Interviewer: How does a small binder hold on to a mostly helical surface where acidic and basic side chains sit among hydrophobic ones? That is the problem posed by this site on carboxymuconolactone decarboxylase.

The target sequence, which may be one domain of the protein: MEQDRYELGLQKLAEVDGRGGEEVIAGLRHIAPDLGTYIIEFAFGDIYCREGLTLPERELITLSSLLTAGGCEPQLEVHIHGALNVGIPPRKVIETFIQCIPYTGFPKVLNAVGVAKKVFADRDINLENSQE

The starting design, an 87-residue minibinder: GADVAGMSPAERRKYRIKELLVELANAPDGLDEALLDELVAAARDHYGADVFDDTKRRRLRTEAEIHREYYGPMDLDDAELVLDMLA

Folding the sequences together gives this model.
């Protein structure tokens, strides 16, 4: 059968955000189900499925955008997992945040690094050992 | 998991739906259409056919396929999450 925008979005959501993305959708079911549909169809089915950028490139842009907006730490947490899921190394996540400093400033970047520390801890990632 | 012997009829129906979904997602040779039909019938019996329509059938199949591809063997907690997304 031919997939529609929703089913393409479900597949892309799983590929990028993984379990955390599915938990967000489930959490909206009984309070704002249409919001979950917009996330699945538009964000993932339409935008993340466009040609021209790879998924890793899209995740680096998403991380930078969420960091710069500020106040988006829950979404940043999901998308740091997303970056790791699509093959971005943990050190490159940190380098991406550092790159934002000249144009965003230290406080938002420090907040983002704090979120990354939580994600890395949840995944048993230790950058100190990986420097080797 | 909950004690099956202590479940209400509605809880037993939902538990059976989760069991079928686990069986569907973990089938060694890919998705079994007869098992999907059995699962959808159980879901329609519990939630109502108006709630669990043909669109929900397609999405359920897609979630089972996604689970097989990205998450390894499904367990009952995973099945609960899938139902929370769909129903």
């Amino acid at each position: 059968m031919e997939q529609d925008r929703y089913e393409l979005g479900l597949q892309k959501l799983a590929e990028v955000d993984g379990r955390g993305g599915e938990e967000v959708i489930a959490g909206l079911r009984h309070i704002a189900p249409d919001l979950g549909t917009y996330i699945i169809e538009f964000a993932f089915g339409d935008i993340y499925c466009r040609e021209g950028l790879t998924l890793p490139e899209r995740e680096l842009i998403t991380l930078s955008s969420l960091l710069t907006a500020g106040g988006c730490e829950p979404q940043l947490e999901v998308h740091i997992h997303g970056a790791l899921n699509v093959g971005i190394p943990p050190r490159k996540v940190i380098e991406t945040f550092i790159q934002c400093i000249p144009y965003t400033g230290f406080p938002k970047v420090l907040n983002a690094v704090g979120v990354a520390k939580k994600v890395f801890a949840d995944r048993d990632i230790n950058l100190e050992n990986s420097q080797e | 998991g909950a004690d099956v012997a202590g479940m209400s009829p509605a809880e037993r129906r939902k538990y059976r739906i989760k069991e079928l979904l686990v069986e569907l997602a973990n089938a060694p040779d890919g998705l079994d259409e007869a098992l999907l039909d059995e699962l959808v019938a159980a879901a329609r019996d519990h939630y109502g056919a108006d709630v669990f329509d043909d669109t929900k059938r397609r999405r359920l199949r897609t979630e089972a396929e996604i689970h097989r591809e990205y998450y390894g063997p499904m367990d009952l907690d995973d099945a609960e999450l899938v139902l929370d997304m769909l129903a």

Designer: All the structures and binding effects here are computed by a prediction model, with none measured in a laboratory. The binder meets the site with its third and fourth helices. Residues are numbered along each chain, and every change is to the binder. Each variant is compared with the parent, meaning the best design so far.

Interviewer: What does Thr62Ile, in helix 3, do?

Designer: It ranks about the same. Threonine rests against target Glu7, and isoleucine reaches Leu10 as well, while binder Tyr71 gains a hydrogen bond to the target's Gly18 backbone. These additions bring no clear benefit, so threonine stays.

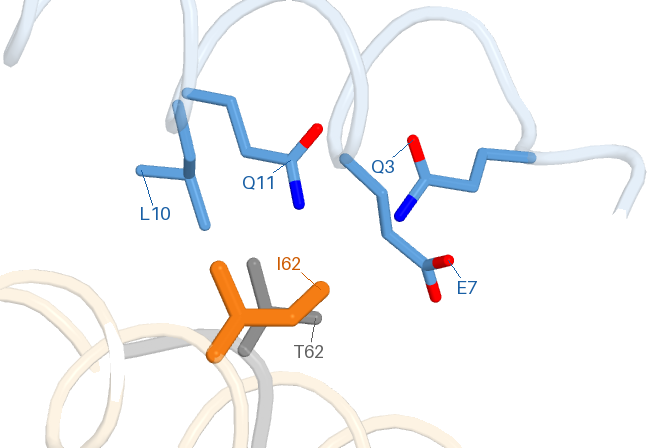
Thr62Ile beside target Glu7, Leu10 and Gln11, with the old side chain gray, the new one orange and target residues blue, as in all the close-ups. In every panel, a dashed line is a polar contact in that particular model; the text counts only contacts that most of the models share.

Interviewer: And Tyr71Gln, further along that helix?

Designer: The modelled interface deteriorates. Tyrosine lies against target Gly18, Arg19 and Glu22, whereas the glutamine variant cannot be placed reliably. Glycine has no side chain, so it plausibly leaves a surface that suits a flat ring.

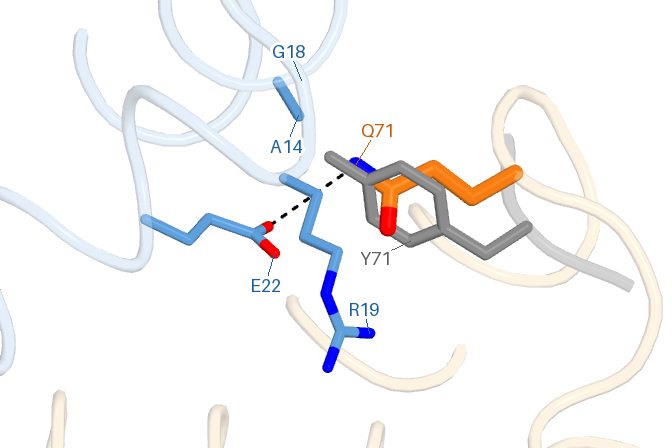
Tyr71Gln with target Ala14, Gly18, Arg19 and Glu22.

Interviewer: What about Asp84Gln, in helix 4?

Designer: The ranking holds level. Aspartate only grazes target Ala26 and Arg29, which suggests it contributes little. The variant's placement is uncertain, so glutamine's contacts are unknown, and the parent stays.

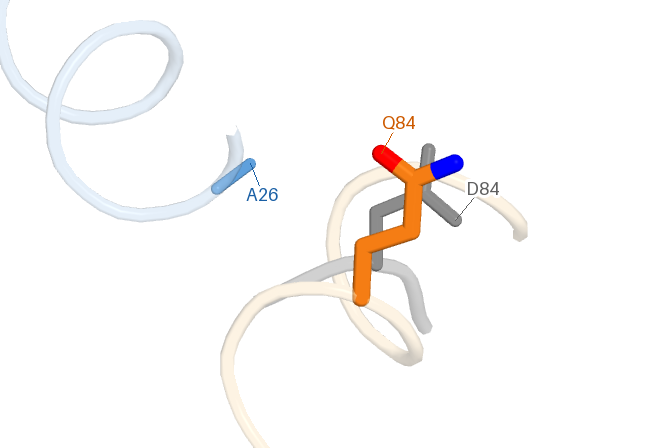
Asp84Gln near target Ala26.

Interviewer: How does its neighbour respond to Met85Asp?

Designer: That variant is predicted to bind worse. Methionine nestles among target Leu10, Glu22, Ile25 and Ala26; with aspartate, no dependable arrangement emerges. A short, charged side chain probably fits badly in this largely hydrophobic patch with an acid at its edge.

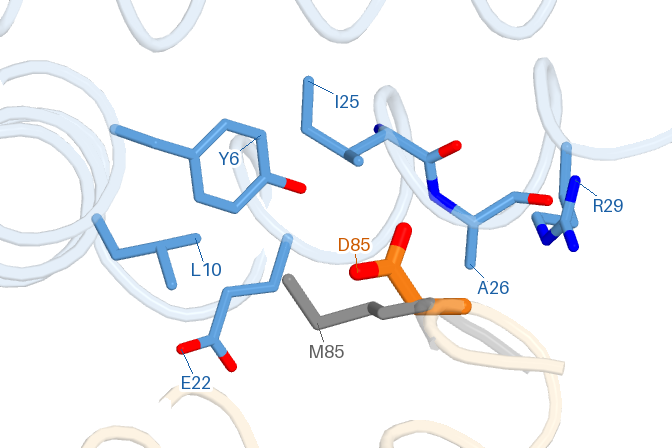
Met85Asp, laid onto the parent's pose, with target Tyr6, Leu10, Glu22, Ile25, Ala26 and Arg29.

Interviewer: And Leu86Ala?

Designer: It ranks no differently. Both side chains merely brush target Arg29, so leucine's bulk seems dispensable here. Binder Tyr71 picks up a hydrogen bond to target Glu22, but the change is not kept.

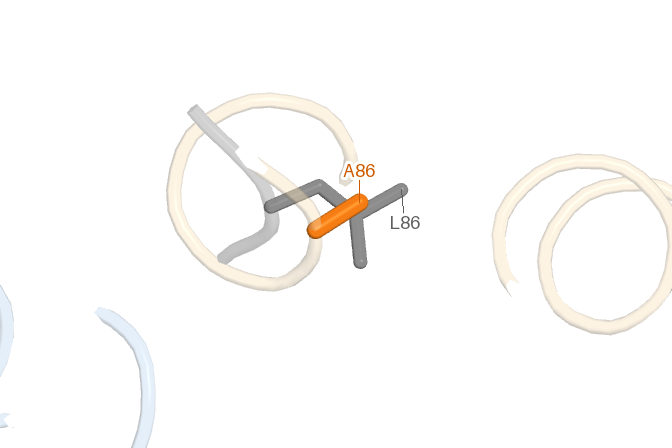
Leu86Ala, with no target residue close enough to be drawn.

Interviewer: Back in helix 3, what comes of Glu63Lys?

Designer: The modelled interface improves. Glutamate puts a negative charge close to target Glu22, while lysine forms a salt bridge with it. Binder Tyr71 also gains a hydrogen bond to Glu22. Turning repulsion into attraction is the likely reason, and this variant becomes the parent.

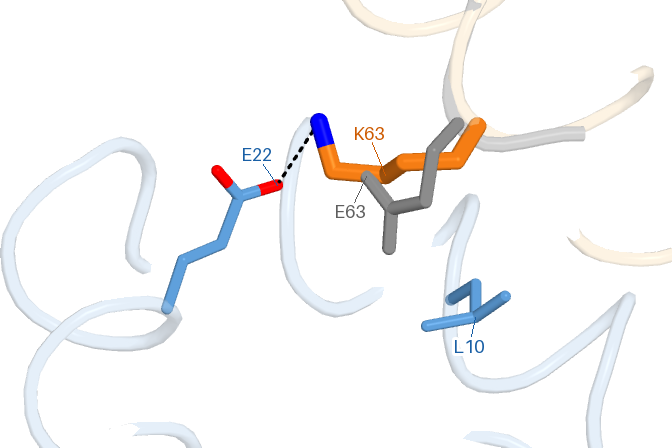
Glu63Lys with target Leu10 and Glu22.

Interviewer: On that parent, what happens with Tyr71Gln and Leu81Gln together?

Designer: The pair ranks far worse. In the parent, Tyr71 covers target Ala14, Gly18, Arg19 and Glu22, hydrogen bonding to Glu22 and to the backbone of Gly18 and Arg19. Leu81, in helix 4, sits against target Glu23 and Ala26. The variant has no trustworthy placement. Tyr71Gln already ranks worse alone on the starting design, so the share due to Leu81Gln is unclear.

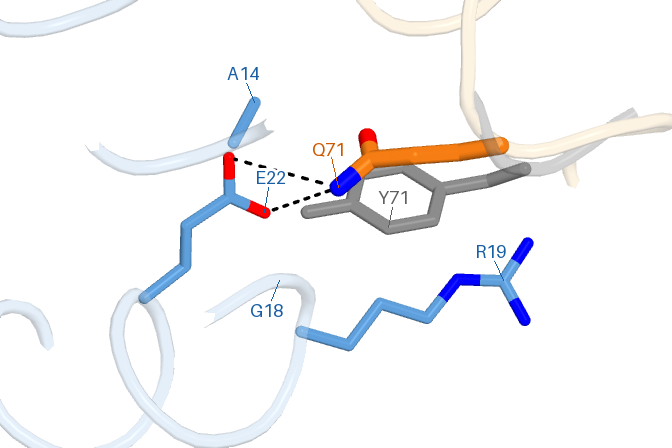
Tyr71Gln with target Ala14, Gly18, Arg19 and Glu22.

Interviewer: And Tyr71Glu with Asp84Phe?

Designer: Predicted binding is much worse, and the binder's position is again unresolved. The tyrosine ring goes, along with the aspartate that now rests on target Ala26. Glutamate at 71 could repel target Glu22, though the two changes cannot be separated.

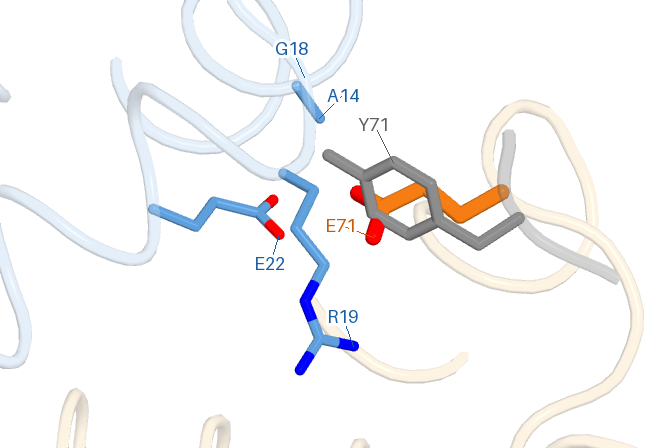
Tyr71Glu with target Ala14, Gly18, Arg19 and Glu22.

Interviewer: What does Tyr70Arg do in helix 3?

Designer: The modelled interface is about as good as before. Tyrosine hydrogen bonds to target Gln11 and lies over Ala14 and Glu15. Arginine keeps the packing without that bond, suggesting that neither bond nor ring is essential here. The parent stays.

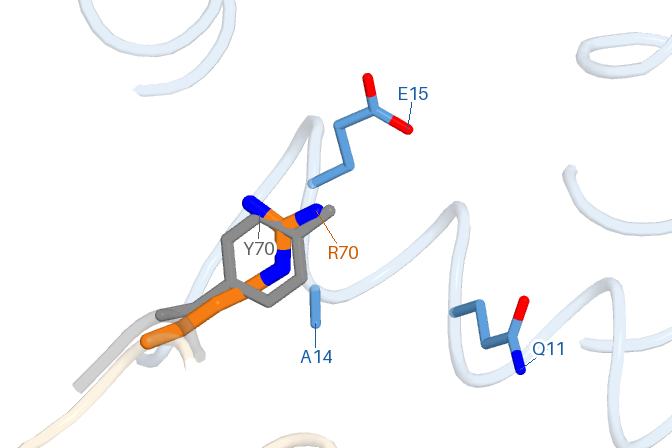
Tyr70Arg with target Gln11, Ala14 and Glu15.

Interviewer: Earlier in that helix, how does Arg58Leu fare?

Designer: It ranks worse. Arginine forms a salt bridge with target Glu7, which leucine can only lean against, and binder Leu86 loses contact with target Tyr6. Leaving that carboxylate without a polar partner may be the cost.

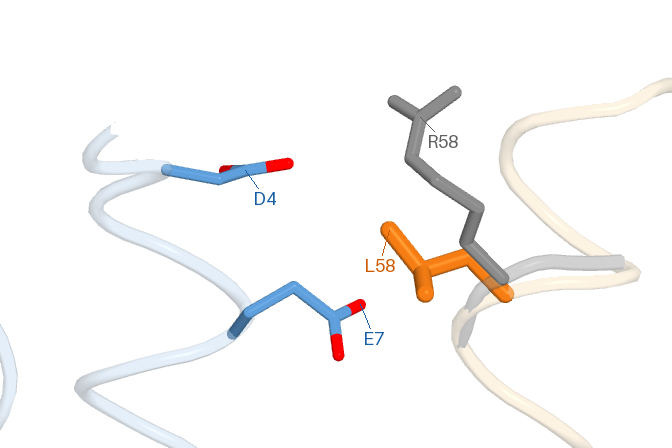
Arg58Leu with target Asp4 and Glu7.

Interviewer: What about Arg58Tyr with Asp78Asn?

Designer: The modelled interface deteriorates sharply. The changes remove the salt bridges from Arg58 to target Glu7 and from Asp78, in helix 4, to target Arg19. With no reliable placement for the variant, I cannot say which loss matters more.

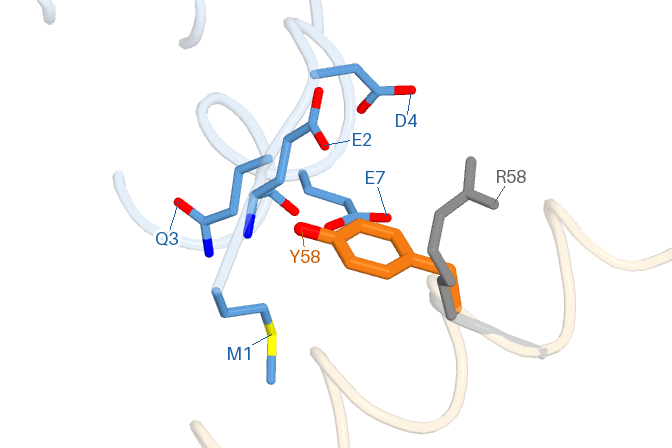
Arg58Tyr, laid onto the parent's pose, with target Met1, Glu2, Gln3, Asp4 and Glu7.

Interviewer: And Tyr71Leu alone?

Designer: It is predicted to bind far worse, and the model cannot settle on an arrangement. Leucine is hydrophobic but lacks both the flat ring and the hydroxyl that tyrosine presents to target Gly18, Arg19 and Glu22. Hydrophobicity alone appears insufficient.

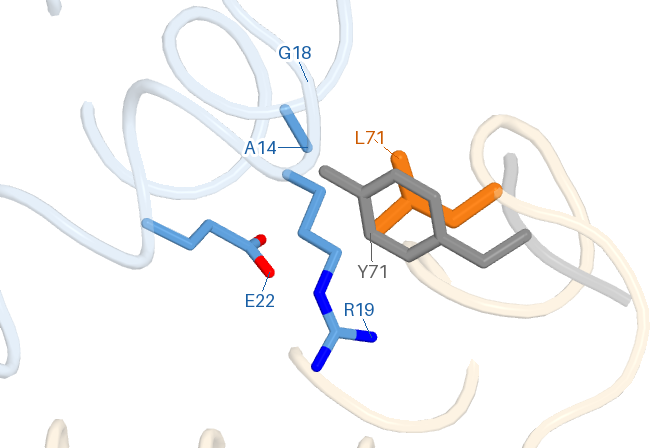
Tyr71Leu with target Ala14, Gly18, Arg19 and Glu22.

Interviewer: What comes of Arg58Ser with Tyr70Ile?

Designer: This variant ranks far better and becomes the parent. Serine replaces the salt bridge to target Glu7 with a hydrogen bond. Isoleucine still sits on target Ala14 and Glu15, giving up tyrosine's bond to Gln11. Smaller side chains might let the helix seat more comfortably, but the contacts do not explain so large a gain, and neither change can be credited alone.

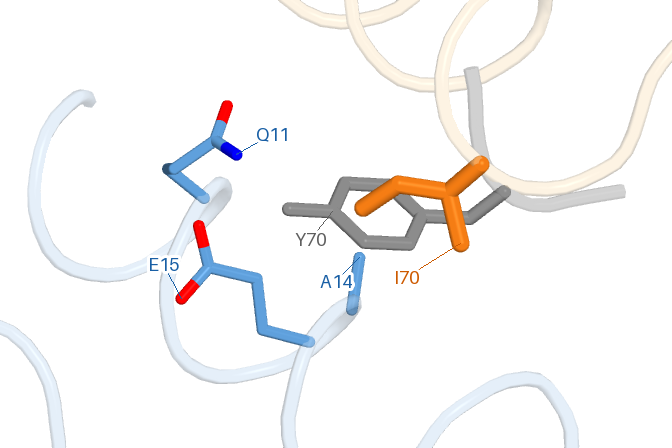
Tyr70Ile with target Gln11, Ala14 and Glu15.

Interviewer: How does Lys56Gln, also in helix 3, compare?

Designer: Predicted binding is better, so it is carried forward. Lysine has no consistent target contact in the parent, and glutamine just skims target Arg29. Binder Lys63 gains packing against target Leu10, while binder Asp84 loses its contact with Ala26. Lys56 lies near Arg29 in the starting design, so relief of charge repulsion is a possible explanation.

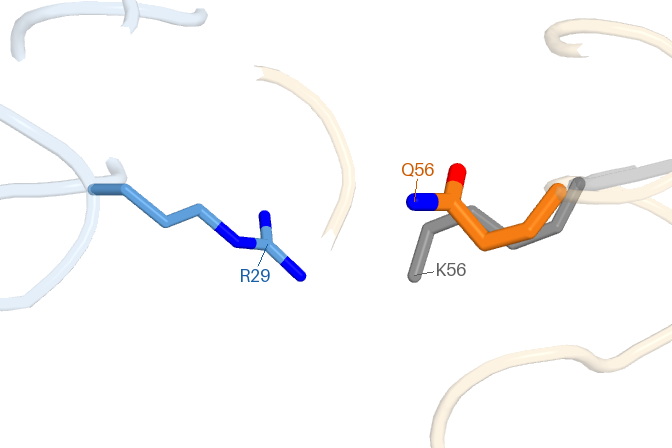
Lys56Gln near target Arg29.

Interviewer: And Ala87Leu, at the binder's C-terminus?

Designer: The modelled interface deteriorates. Alanine lightly touches target Arg29 and His30. The leucine residue makes a backbone hydrogen bond to Arg29, but binder Lys63 loses contact with target Leu10, and binder Met85 with Ile25. The larger terminus may gain its bond at the expense of packing elsewhere.

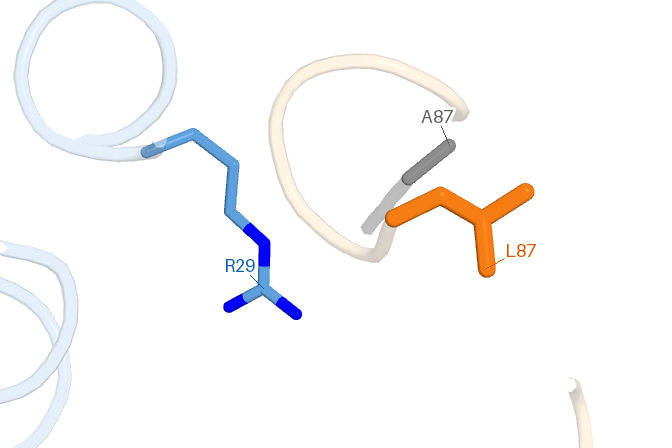
Ala87Leu near target Arg29.

Interviewer: What about Leu86Lys with Ala87Ile?

Designer: Together they rank much worse. Leu86 has a backbone hydrogen bond to target Arg29; Lys86 makes one to Tyr6 instead, touches Pro33 and forms a salt bridge with Asp34. Ile87 leaves target Arg29 and His30 to graze Tyr6. Binder Arg59 gains a salt bridge to target Asp4 and packing on Glu7, and binder Tyr71 reaches Ala14. The tail appears to shift, and the new contacts evidently do not compensate.

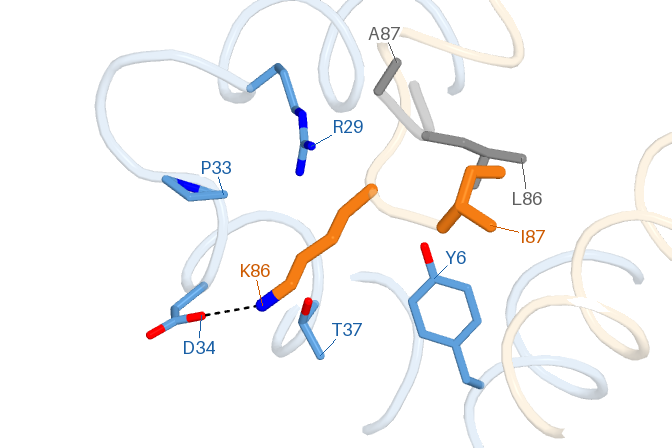
Leu86Lys and Ala87Ile with target Tyr6, Arg29, Pro33, Asp34 and Thr37.

Interviewer: How does Tyr71Arg turn out?

Designer: It is predicted to bind worse. Arginine forms a salt bridge with target Glu22, but brings its positive charge against Arg19 and loses tyrosine's contact with Gly18 and bond to the Arg19 backbone. Binder Arg59 and Thr62 newly touch target Leu10, and binder Ile66 touches Ala14. Even so, the neutral ring seems better suited to lying between opposite charges.

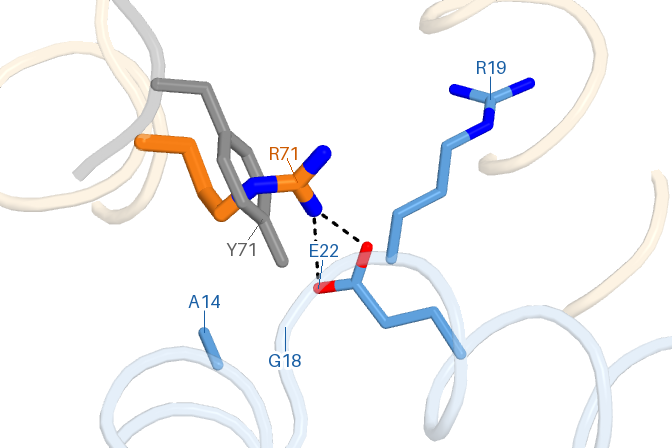
Tyr71Arg with target Ala14, Gly18, Arg19 and Glu22.

Interviewer: And Ser58Val with Ala87Arg?

Designer: The combination ranks worse. Valine drops serine's hydrogen bond and scarcely reaches target Glu7. Arginine rests on target His30 and hydrogen bonds to it, while binder Met85 gains a backbone bond to target Arg29. Either change could be responsible, since both a nonpolar residue at 58 and a larger one at 87 rank worse in earlier variants.

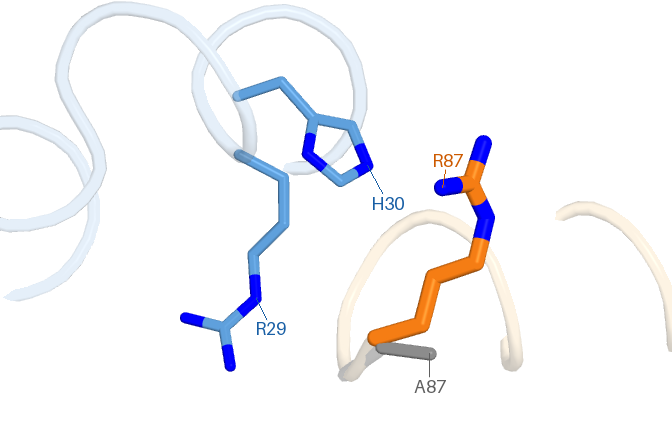
Ala87Arg with target Arg29 and His30.

Interviewer: What does Ile70Val do?

Designer: The ranking is essentially unchanged. Valine covers target Ala14 and Glu15 as isoleucine does, and binder Tyr71 gains contact with Ala14. Isoleucine's extra carbon seems to matter little, and the parent stays.

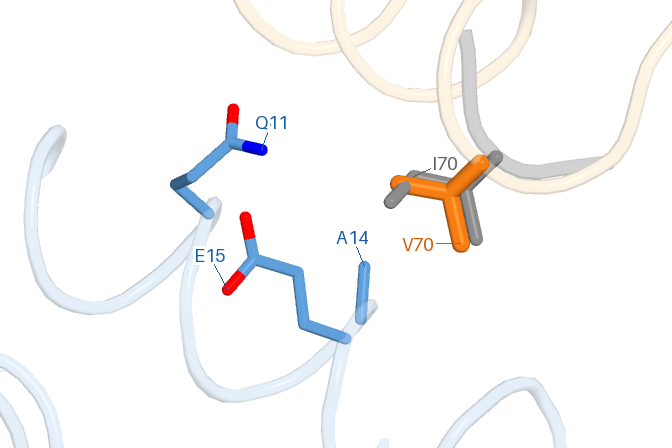
Ile70Val with target Gln11, Ala14 and Glu15.

Interviewer: Which design is best overall?

Designer: The one carrying Lys56Gln, Arg58Ser, Glu63Lys and Tyr70Ile. It ranks far better than the starting design, and its interface is predicted with confidence.

Its sequence: GADVAGMSPAERRKYRIKELLVELANAPDGLDEALLDELVAAARDHYGADVFDDTQRSRLRTKAEIHREIYGPMDLDDAELVLDMLA

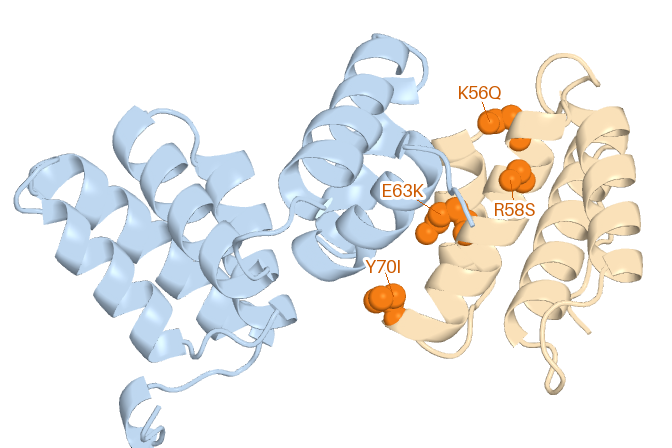
The whole final complex, with the target pale blue, the binder pale orange and the side chains that differ from the start as orange spheres.

Interviewer: So what does this target want from a binder?

Designer: The predictions favor tyrosine at 71, lying over target Gly18 and hydrogen bonding to Glu22 and the Arg19 backbone; every replacement tried ranks worse. They favor lysine at 63 opposite target Glu22, and methionine over aspartate at 85, against target Ile25 and Ala26. Position 58 appears to need a polar partner for target Glu7. The best design pairs serine there with isoleucine at 70, where valine serves about equally, and has neutral glutamine at 56.

The modelled interface also rests on binder Arg59 against target Tyr6, Thr62 bonding to Glu7, Ile66 against Leu10 and Gln11, Asp78 paired with Arg19, Leu81 against Glu22 and Glu23, and the Leu86 backbone bonding to Arg29. The variants say less about what each of those positions requires.

The predictions argue against acidic side chains near target Glu22, leucine facing target Glu7 from position 58, and a bulkier residue at 87. They also caution against valuing a new contact for its own sake, because several variants gain hydrogen bonds or salt bridges and still rank worse.